Engineer: A proline flanked by two cysteines marks this site on a glutaredoxin from Pseudomonadota. The binder is a 125-residue nanobody, numbered sequentially rather than by an antibody scheme.

The target is: MPNVVIYATSSCPYCMMAKRLFDGKGVAYQIIDVGNDSQKWADMEAKSGRNTVPQVYIGDQHIGGFDDLSAADKRGEIDPLLQA

The starting design is: QVQLQESGGGLVQAGGSLRLSCTTSGFTSRIIAESWFRQAPGEEREFVGAILWSDDSTDYADSVKGRFTISRDNAKNTFYLQMNSLKTEDTAVYYCAALEEGDGEYPGVIDFDYWGQGTQVTVSS

In silico complex, binder last:
Amino acid sequence: MPNVVIYATSSCPYCMMAKRLFDGKGVAYQIIDVGNDSQKWADMEAKSGRNTVPQVYIGDQHIGGFDDLSAADKRGEIDPLLQA
Amino acid sequence: QVQLQESGGGLVQAGGSLRLSCTTSGFTSRIIAESWFRQAPGEEREFVGAILWSDDSTDYADSVKGRFTISRDNAKNTFYLQMNSLKTEDTAVYYCAALEEGDGEYPGVIDFDYWGQGTQVTVSS
């Protein structure tokens, strides 16, 4: 079962929405809180190429922010990745 | 014109309860979340909790989880912060805020689009 990782801050409604999407699928996820840790923010930016939250990973695959996640889910692309 | 107004602040003894209200006007269907923040003198503004428009799901800061509850009454254009088991550390100005739909991600510290003027909560020992 691949790890789901969400880079997030505590004041971020789109981060909440990403969590809700995986909760609705019954999938566990790890939250990496980058809001008060400049090194974790820099690590997210270096890994993802983005300086925004949320950033969602399923295993090694970078999904993107919530709009990317939601669009991919609507296309049926997320569930197969979760079963890999 | 979007406006938010807090009410219900005041003085309360430790261990007591208080309910804050945020009355809203001018909201459009683009509002995706409503939130409470607080700020004590000399400190940075602190996230308290939020409620999503899509399914009324909520999330809270660890310091208030289990004691505070956010709810919404759309017929009254109001959302609430129910504060129970209050501690002196909860003393602050409380602000309600609202966020419009964007492109699904935000830089750094998210600046909500609309803010109330704040209401003082003072918890005495």

How do they meet?

Analyst: That proline, target Pro13, lies against binder Ala33, Leu52, Leu99 and Phe112. The binder's CDR2 covers target Met16, Met17 and Arg20, while CDR3 forms backbone hydrogen bonds with target Val53 and Phe66. None of these binders has been made or assayed; structures and outcomes alike are predictions. Each round edits the best design so far, the incumbent.

Engineer: What does I32W do in CDR1?

Analyst: It is predicted to be very harmful. Binder Ile32 rests against target Tyr14 and Met17, and with tryptophan there the nanobody has no reliable placement. The indole is probably too large for that space.

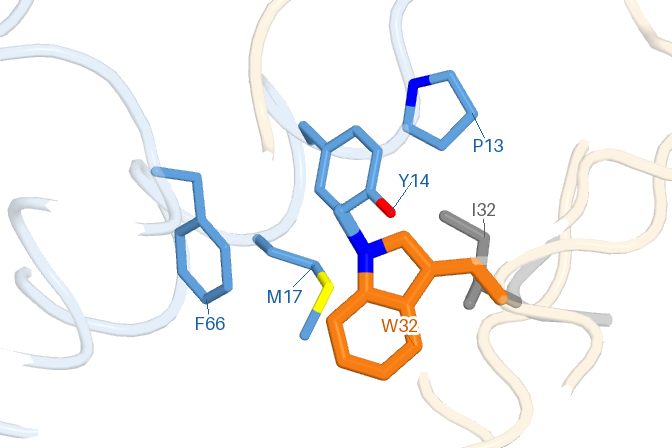
I32W beside target Pro13, Tyr14, Met17 and Phe66, with the old side chain gray, the new one orange and target residues blue. Only one of the repeated predictions is pictured each time, with dashes for its possible hydrogen bonds; the text goes by what most predictions agree on, which may be fewer bonds.

Engineer: And T58Y in CDR2?

Analyst: The edit is predicted to be harmful. Binder Thr58 only grazes target Met16, yet tyrosine leaves the binding mode uncertain. A large ring may fit poorly, though so faint a contact explains little.

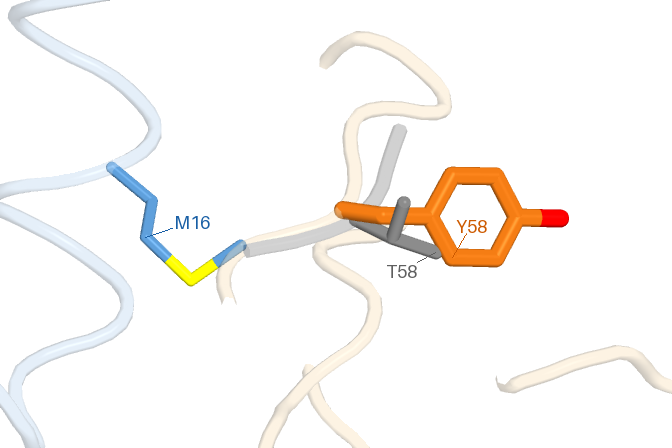
T58Y near target Met16, with the variant laid onto the earlier design's pose.

Engineer: What about G104L in CDR3?

Analyst: That is predicted to be harmful too. Binder Gly104 bonds backbone to backbone with target Phe66. Leucine trades this for contact with target Tyr14, and other losses include binder Glu105's salt bridge to target Arg50. The loop may need a shape that glycine adopts most easily.

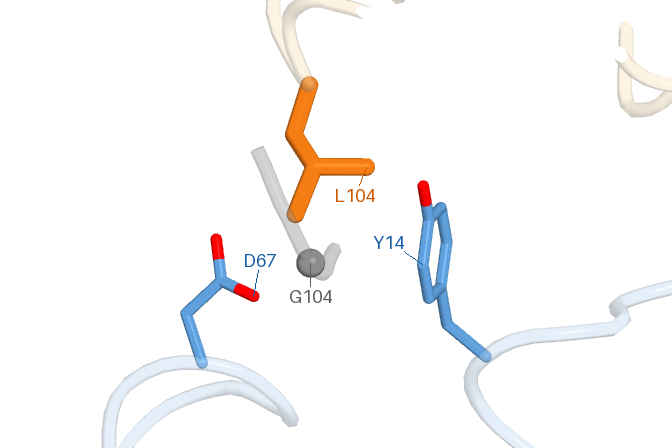
G104L near target Tyr14 and Asp67, with the old binder laid onto the new pose.

Engineer: How do T58S in CDR2 and I110V in CDR3 fare together?

Analyst: They are predicted to be harmless but bring no gain, so neither is kept. Binder Ser58 brushes target Met16 as threonine does, and binder Val110 retains the contact with target Cys12 while adding Ser11. Each edit trims one carbon and preserves the side chain's character.

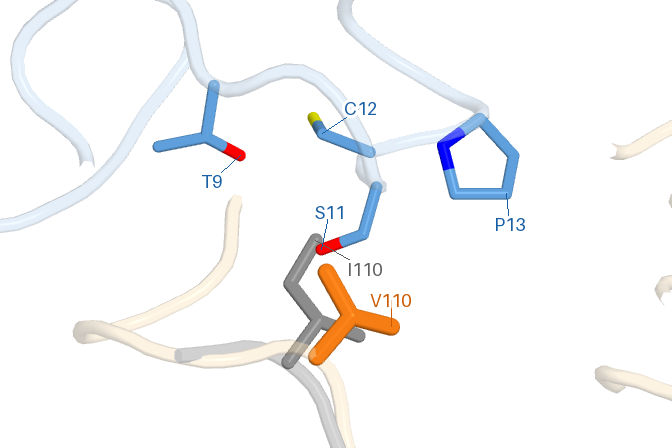
I110V beside target Thr9, Ser11, Cys12 and Pro13.

Engineer: Take A50W in CDR2 with D103R in CDR3.

Analyst: This pair is predicted to be severely harmful. Binder Ala50 sits against target Met16, and binder Asp103 skims target Tyr14 and Asp67. After the edits, no dependable complex emerges. Crowding by tryptophan is plausible, but the charge reversal could also contribute.

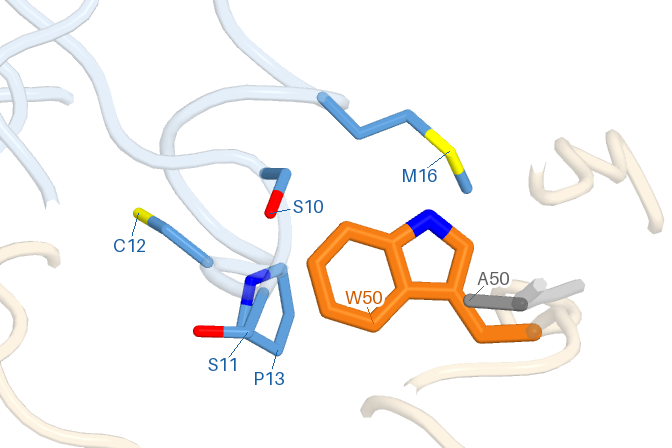
A50W among target Ser10, Ser11, Cys12, Pro13 and Met16.

Engineer: What comes of L52D in CDR2?

Analyst: Aspartate there is predicted to be very harmful. Binder Leu52 covers a nonpolar patch of target Pro13, Met16 and Met17, and the variant cannot be placed with confidence. Burying a carboxylate there would likely strip away its water without supplying a charged partner.

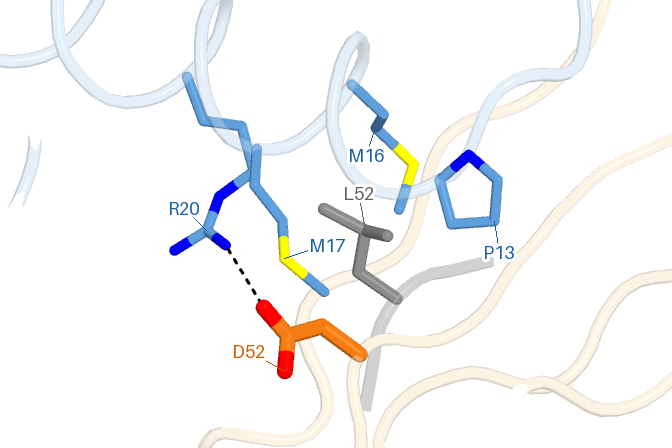
L52D facing target Pro13, Met16, Met17 and Arg20.

Engineer: And L99M in CDR3?

Analyst: It is predicted to be helpful, and this variant becomes the incumbent. Binder Met99 lies against target Pro13, just as leucine does. The unbranched, flexible chain may settle better around the ring, although the unchanged contact does not establish why.

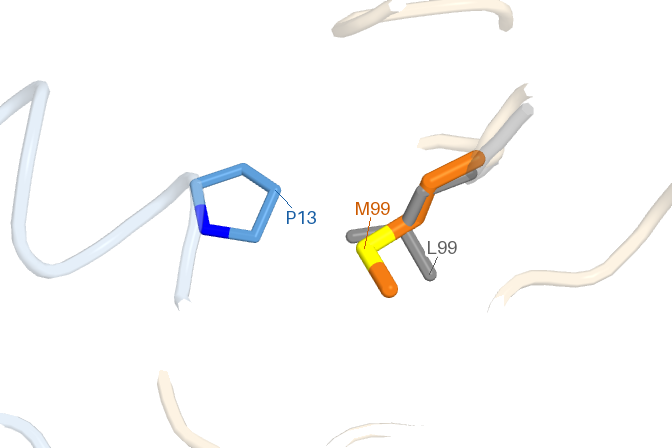
L99M next to target Pro13.

Engineer: What happens with W53R in CDR2 and P107S in CDR3?

Analyst: Together they are predicted to be helpful, so both join L99M in the incumbent. Binder position 53 has no stable target contact before or after. Binder Pro107 leans on target Thr52, whereas serine only brushes target Trp41, Asn51 and Thr52.

Nearby, binder Tyr106 gives up target Tyr14 and gains hydrogen bonds to the side chain and backbone of target Ser11, while binder Met99 now reaches that Tyr14. Binder Glu105 and Ile110 lose their links to target Gln55 and Cys12, respectively. Removing proline may let CDR3 resettle, but neither edit can be credited alone.

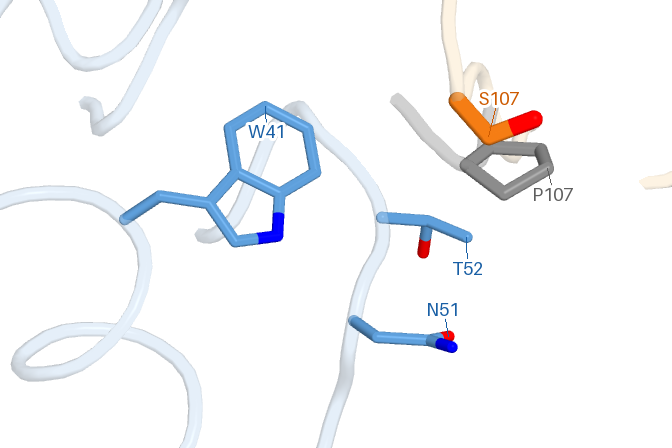
P107S beside target Trp41, Asn51 and Thr52.

Engineer: How about A33W in CDR1 with G104I in CDR3?

Analyst: The combination is predicted to be highly harmful. Binder Ala33 meets target Pro13, and the backbone of binder Gly104 bonds to target Phe66 and Asp67 in this incumbent. Enlarging both leaves no trustworthy arrangement, and either could be short of room.

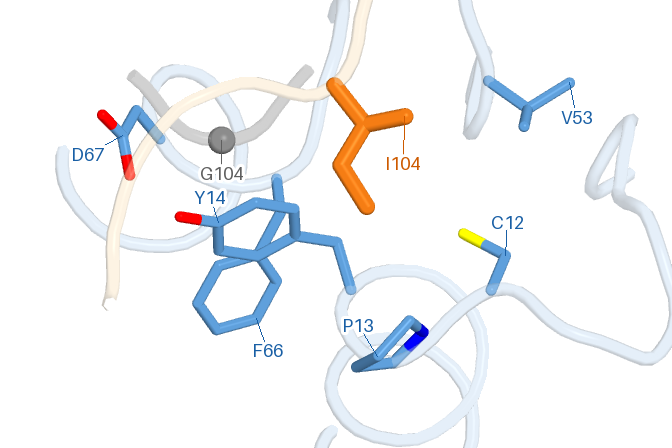
G104I near target Tyr14, Val53, Phe66 and Asp67, with the variant laid onto the earlier design's pose.

Engineer: What does G104V do alone?

Analyst: Valine is predicted to be harmful. Like leucine, it touches target Tyr14 but forfeits glycine's backbone bonding. Binder Tyr106 also loses its bonds to target Ser11, and binder Asp55 loses the incumbent's salt bridge to target Arg20. Added nonpolar contact seems a poor exchange here.

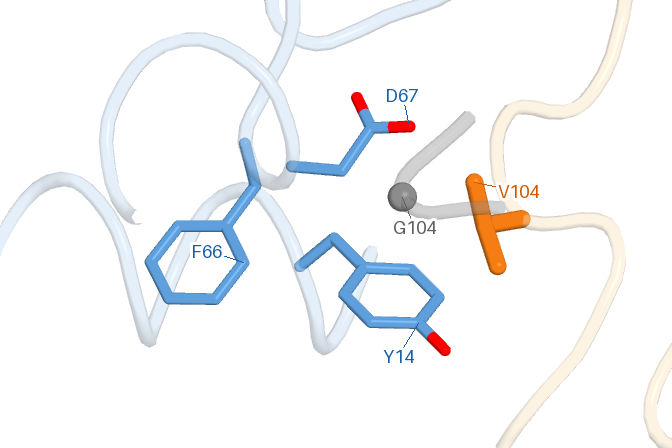
G104V beside target Tyr14, Phe66 and Asp67.

Engineer: And a round pairing A33Y in CDR1 with E105D in CDR3?

Analyst: That round is predicted to be very harmful. Binder Tyr33 spreads over target Ser11, Cys12 and Pro13 and bonds to that serine's backbone, while binder Asp105 keeps the contact with target Thr52. However, binder Gly104 loses its backbone bond to target Phe66, and binder Phe112 leaves target Pro13. The new ring may displace better contacts, though the shorter acid could share the blame.

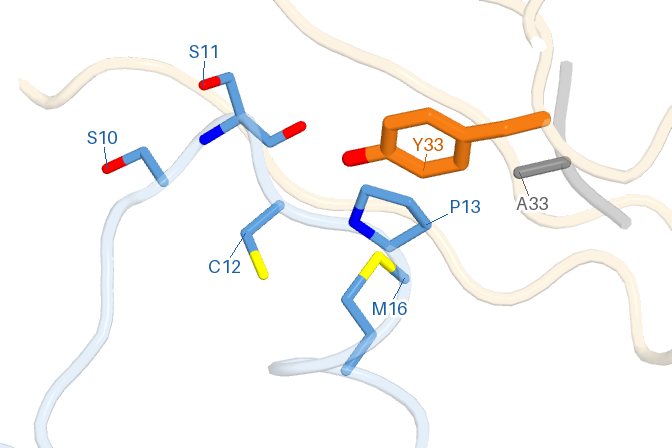
A33Y among target Ser10, Ser11, Cys12, Pro13 and Met16.

Engineer: Consider E101R and G104D, both in CDR3.

Analyst: These are predicted to be harmful as a pair. Binder position 101 goes from grazing target Tyr14 to a salt bridge with target Asp67. Binder Asp104 contacts target Tyr14 and Gly65 and bonds to the backbone of target Phe66 and Asp67, glycine's old partners. It also brings negative charge close to target Asp67 and Asp68, and that repulsion may outweigh the gains.

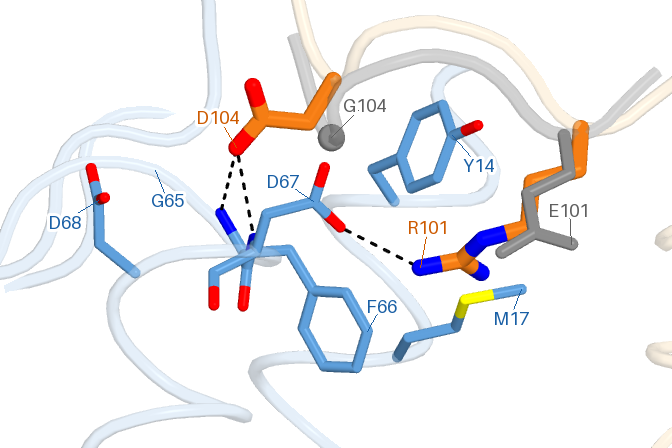
G104D and E101R near target Tyr14, Gly65, Phe66, Asp67 and Asp68.

Engineer: What follows from T58I in CDR2 plus F112K in CDR3?

Analyst: The result is predicted to be severely harmful. Binder position 58 still only skims target Met16, but lysine loses binder Phe112's hold on target Pro13. The nanobody shifts, and binder Asp59 replaces Asp55 in the salt bridge to target Arg20. Losing the aromatic ring is the likelier cause, though it is not isolated.

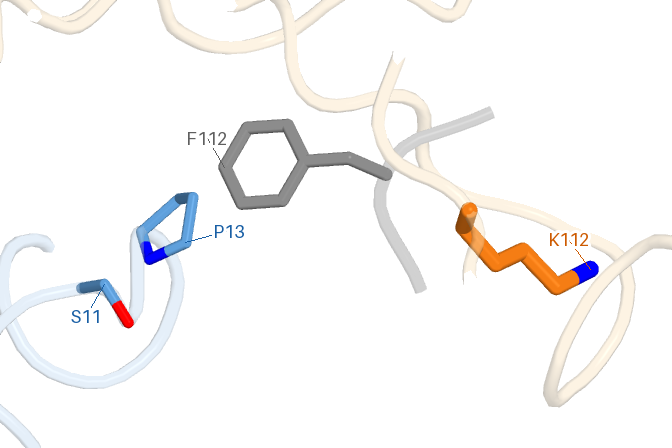
F112K near target Ser11 and Pro13.

Engineer: Suppose G104V comes with its neighbour's edit, E105Y.

Analyst: Then the change is predicted to be very harmful. Binder Tyr105 contacts target Cys12 and Val53 in place of Thr52, and binder Val104 has no lasting partner. The nanobody moves, and its Tyr106 parts from target Ser11. Since valine alone costs less, tyrosine probably adds to the disruption.

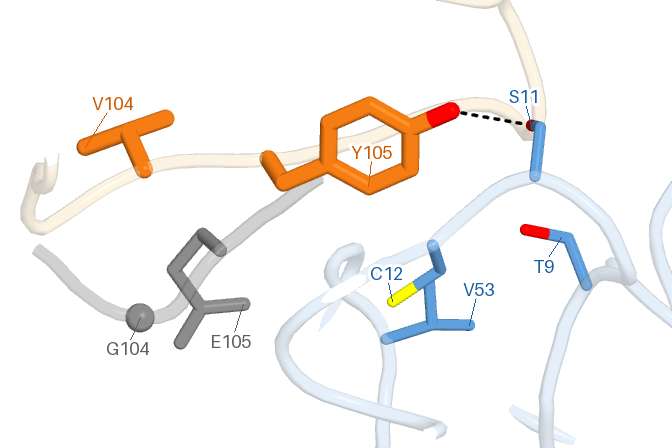
E105Y and G104V with target Thr9, Ser11, Cys12 and Val53, the old binder laid onto the new pose.

Engineer: How does M99W fare in CDR3?

Analyst: Tryptophan is predicted to be highly harmful. Binder Met99 spans target Pro13 and Tyr14, while the indole lies on target Ser11 and Pro13 in a shifted complex. Binder Gly104 loses its backbone bond to target Phe66, and binder Tyr106 stops nestling against target Pro13 and Val53. This position seems to suit a slimmer chain.

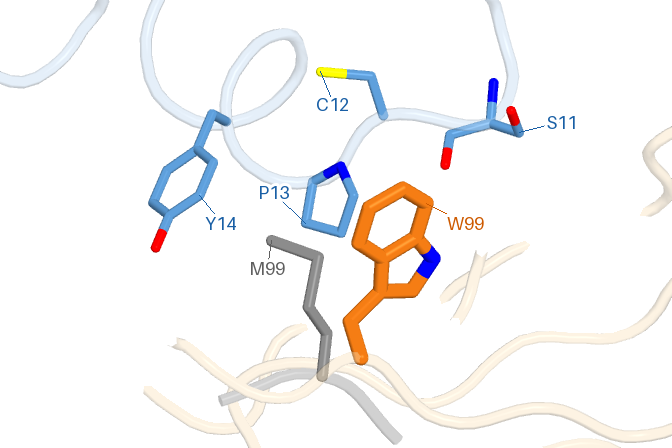
M99W beside target Ser11, Cys12, Pro13 and Tyr14.

Engineer: And R30S in CDR1?

Analyst: It is predicted to be harmless, with no real change, so the incumbent stays. Neither arginine nor serine holds a steady contact with the target, which may explain the indifference.

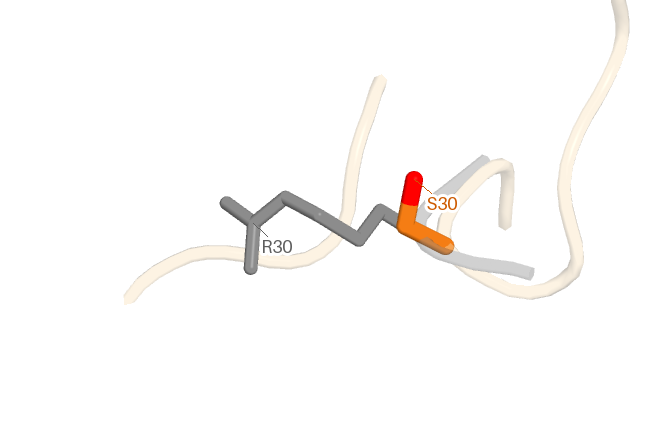
R30S, with no target residue close enough to be drawn.

Engineer: What about S57R in CDR2 with Y106W in CDR3?

Analyst: Jointly they are predicted to be very harmful. Binder Arg57 stays against target Arg20 and adds a salt bridge to target Asp23. Binder Trp106 keeps the backbone bond to target Val53, but loses tyrosine's hydrogen bonds to target Ser11 and its snug fit against target Ser11, Cys12, Pro13 and Val53. Those losses probably dominate, although the edits are not separated.

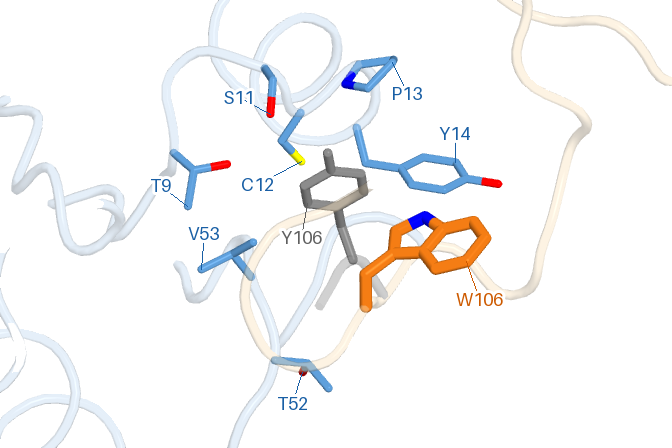
Y106W among target Ser11, Cys12, Pro13, Tyr14 and Val53.

Engineer: What does E100R do in CDR3?

Analyst: This edit is predicted to be helpful and enters the incumbent. Either side chain only grazes target Tyr14, and binder Ile32 loses its contact with target Met17, so the contacts do not explain the gain. One possibility is that a less acidic CDR3 sits more comfortably near target Asp67 and Asp68.

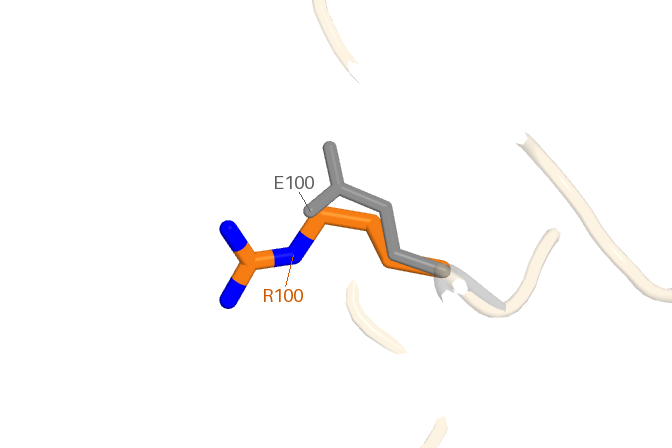
E100R, with no target residue near enough to appear.

Engineer: And Y106R with F112P, both in CDR3?

Analyst: They are predicted to be harmful together. Binder Arg106 retains only the backbone bond to target Val53, and binder Pro112 loses phenylalanine's contact with target Pro13. Binder Glu105 regains its links to target Arg50 and Gln55, which apparently cannot make up for removing both aromatic rings.

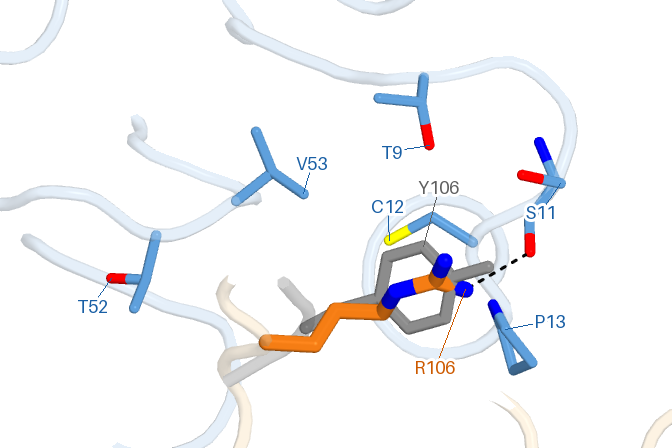
Y106R among target Thr9, Ser11, Cys12, Pro13, Thr52 and Val53.

Engineer: Which design comes out best overall?

Analyst: The one carrying W53R, L99M, E100R and P107S. It is predicted to be far better than the starting design, and its interface is modelled with confidence.

Its sequence is: QVQLQESGGGLVQAGGSLRLSCTTSGFTSRIIAESWFRQAPGEEREFVGAILRSDDSTDYADSVKGRFTISRDNAKNTFYLQMNSLKTEDTAVYYCAAMREGDGEYSGVIDFDYWGQGTQVTVSS

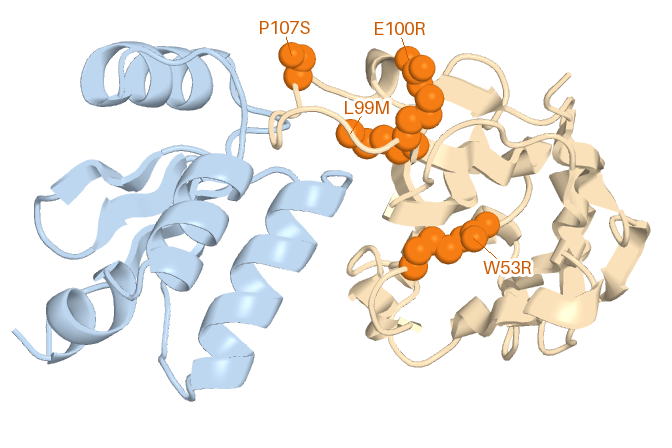
The whole final complex, with the target pale blue, the binder pale orange and side chains that differ from the start as orange spheres.

Engineer: So what does this target want from a binder?

Analyst: The predictions favor a close nonpolar fit around target Pro13 and its helix: small binder Ala33 and Ala50, aliphatic Ile32 and Leu52, flexible Met99 and aromatic Phe112. They also favor binder Gly104, whose backbone bonds to target Phe66 and Asp67, and binder Tyr106, which links target Ser11 and Val53. Acidic binder Asp55 and Asp59 pair with target Arg20 and Lys19, though no edit probes them.

The predictions disfavor tryptophan at binder position 32 or 99, an acid at 52, tyrosine at 58 and every replacement tried at 104. Enlarging binder Ala33 or Ala50, or replacing Tyr106 or Phe112, also looks costly, but that evidence comes only from paired edits. In these models, a new salt bridge or a larger ring does not pay when it comes at the expense of the fit around target Pro13 or the hydrogen bonds of CDR3.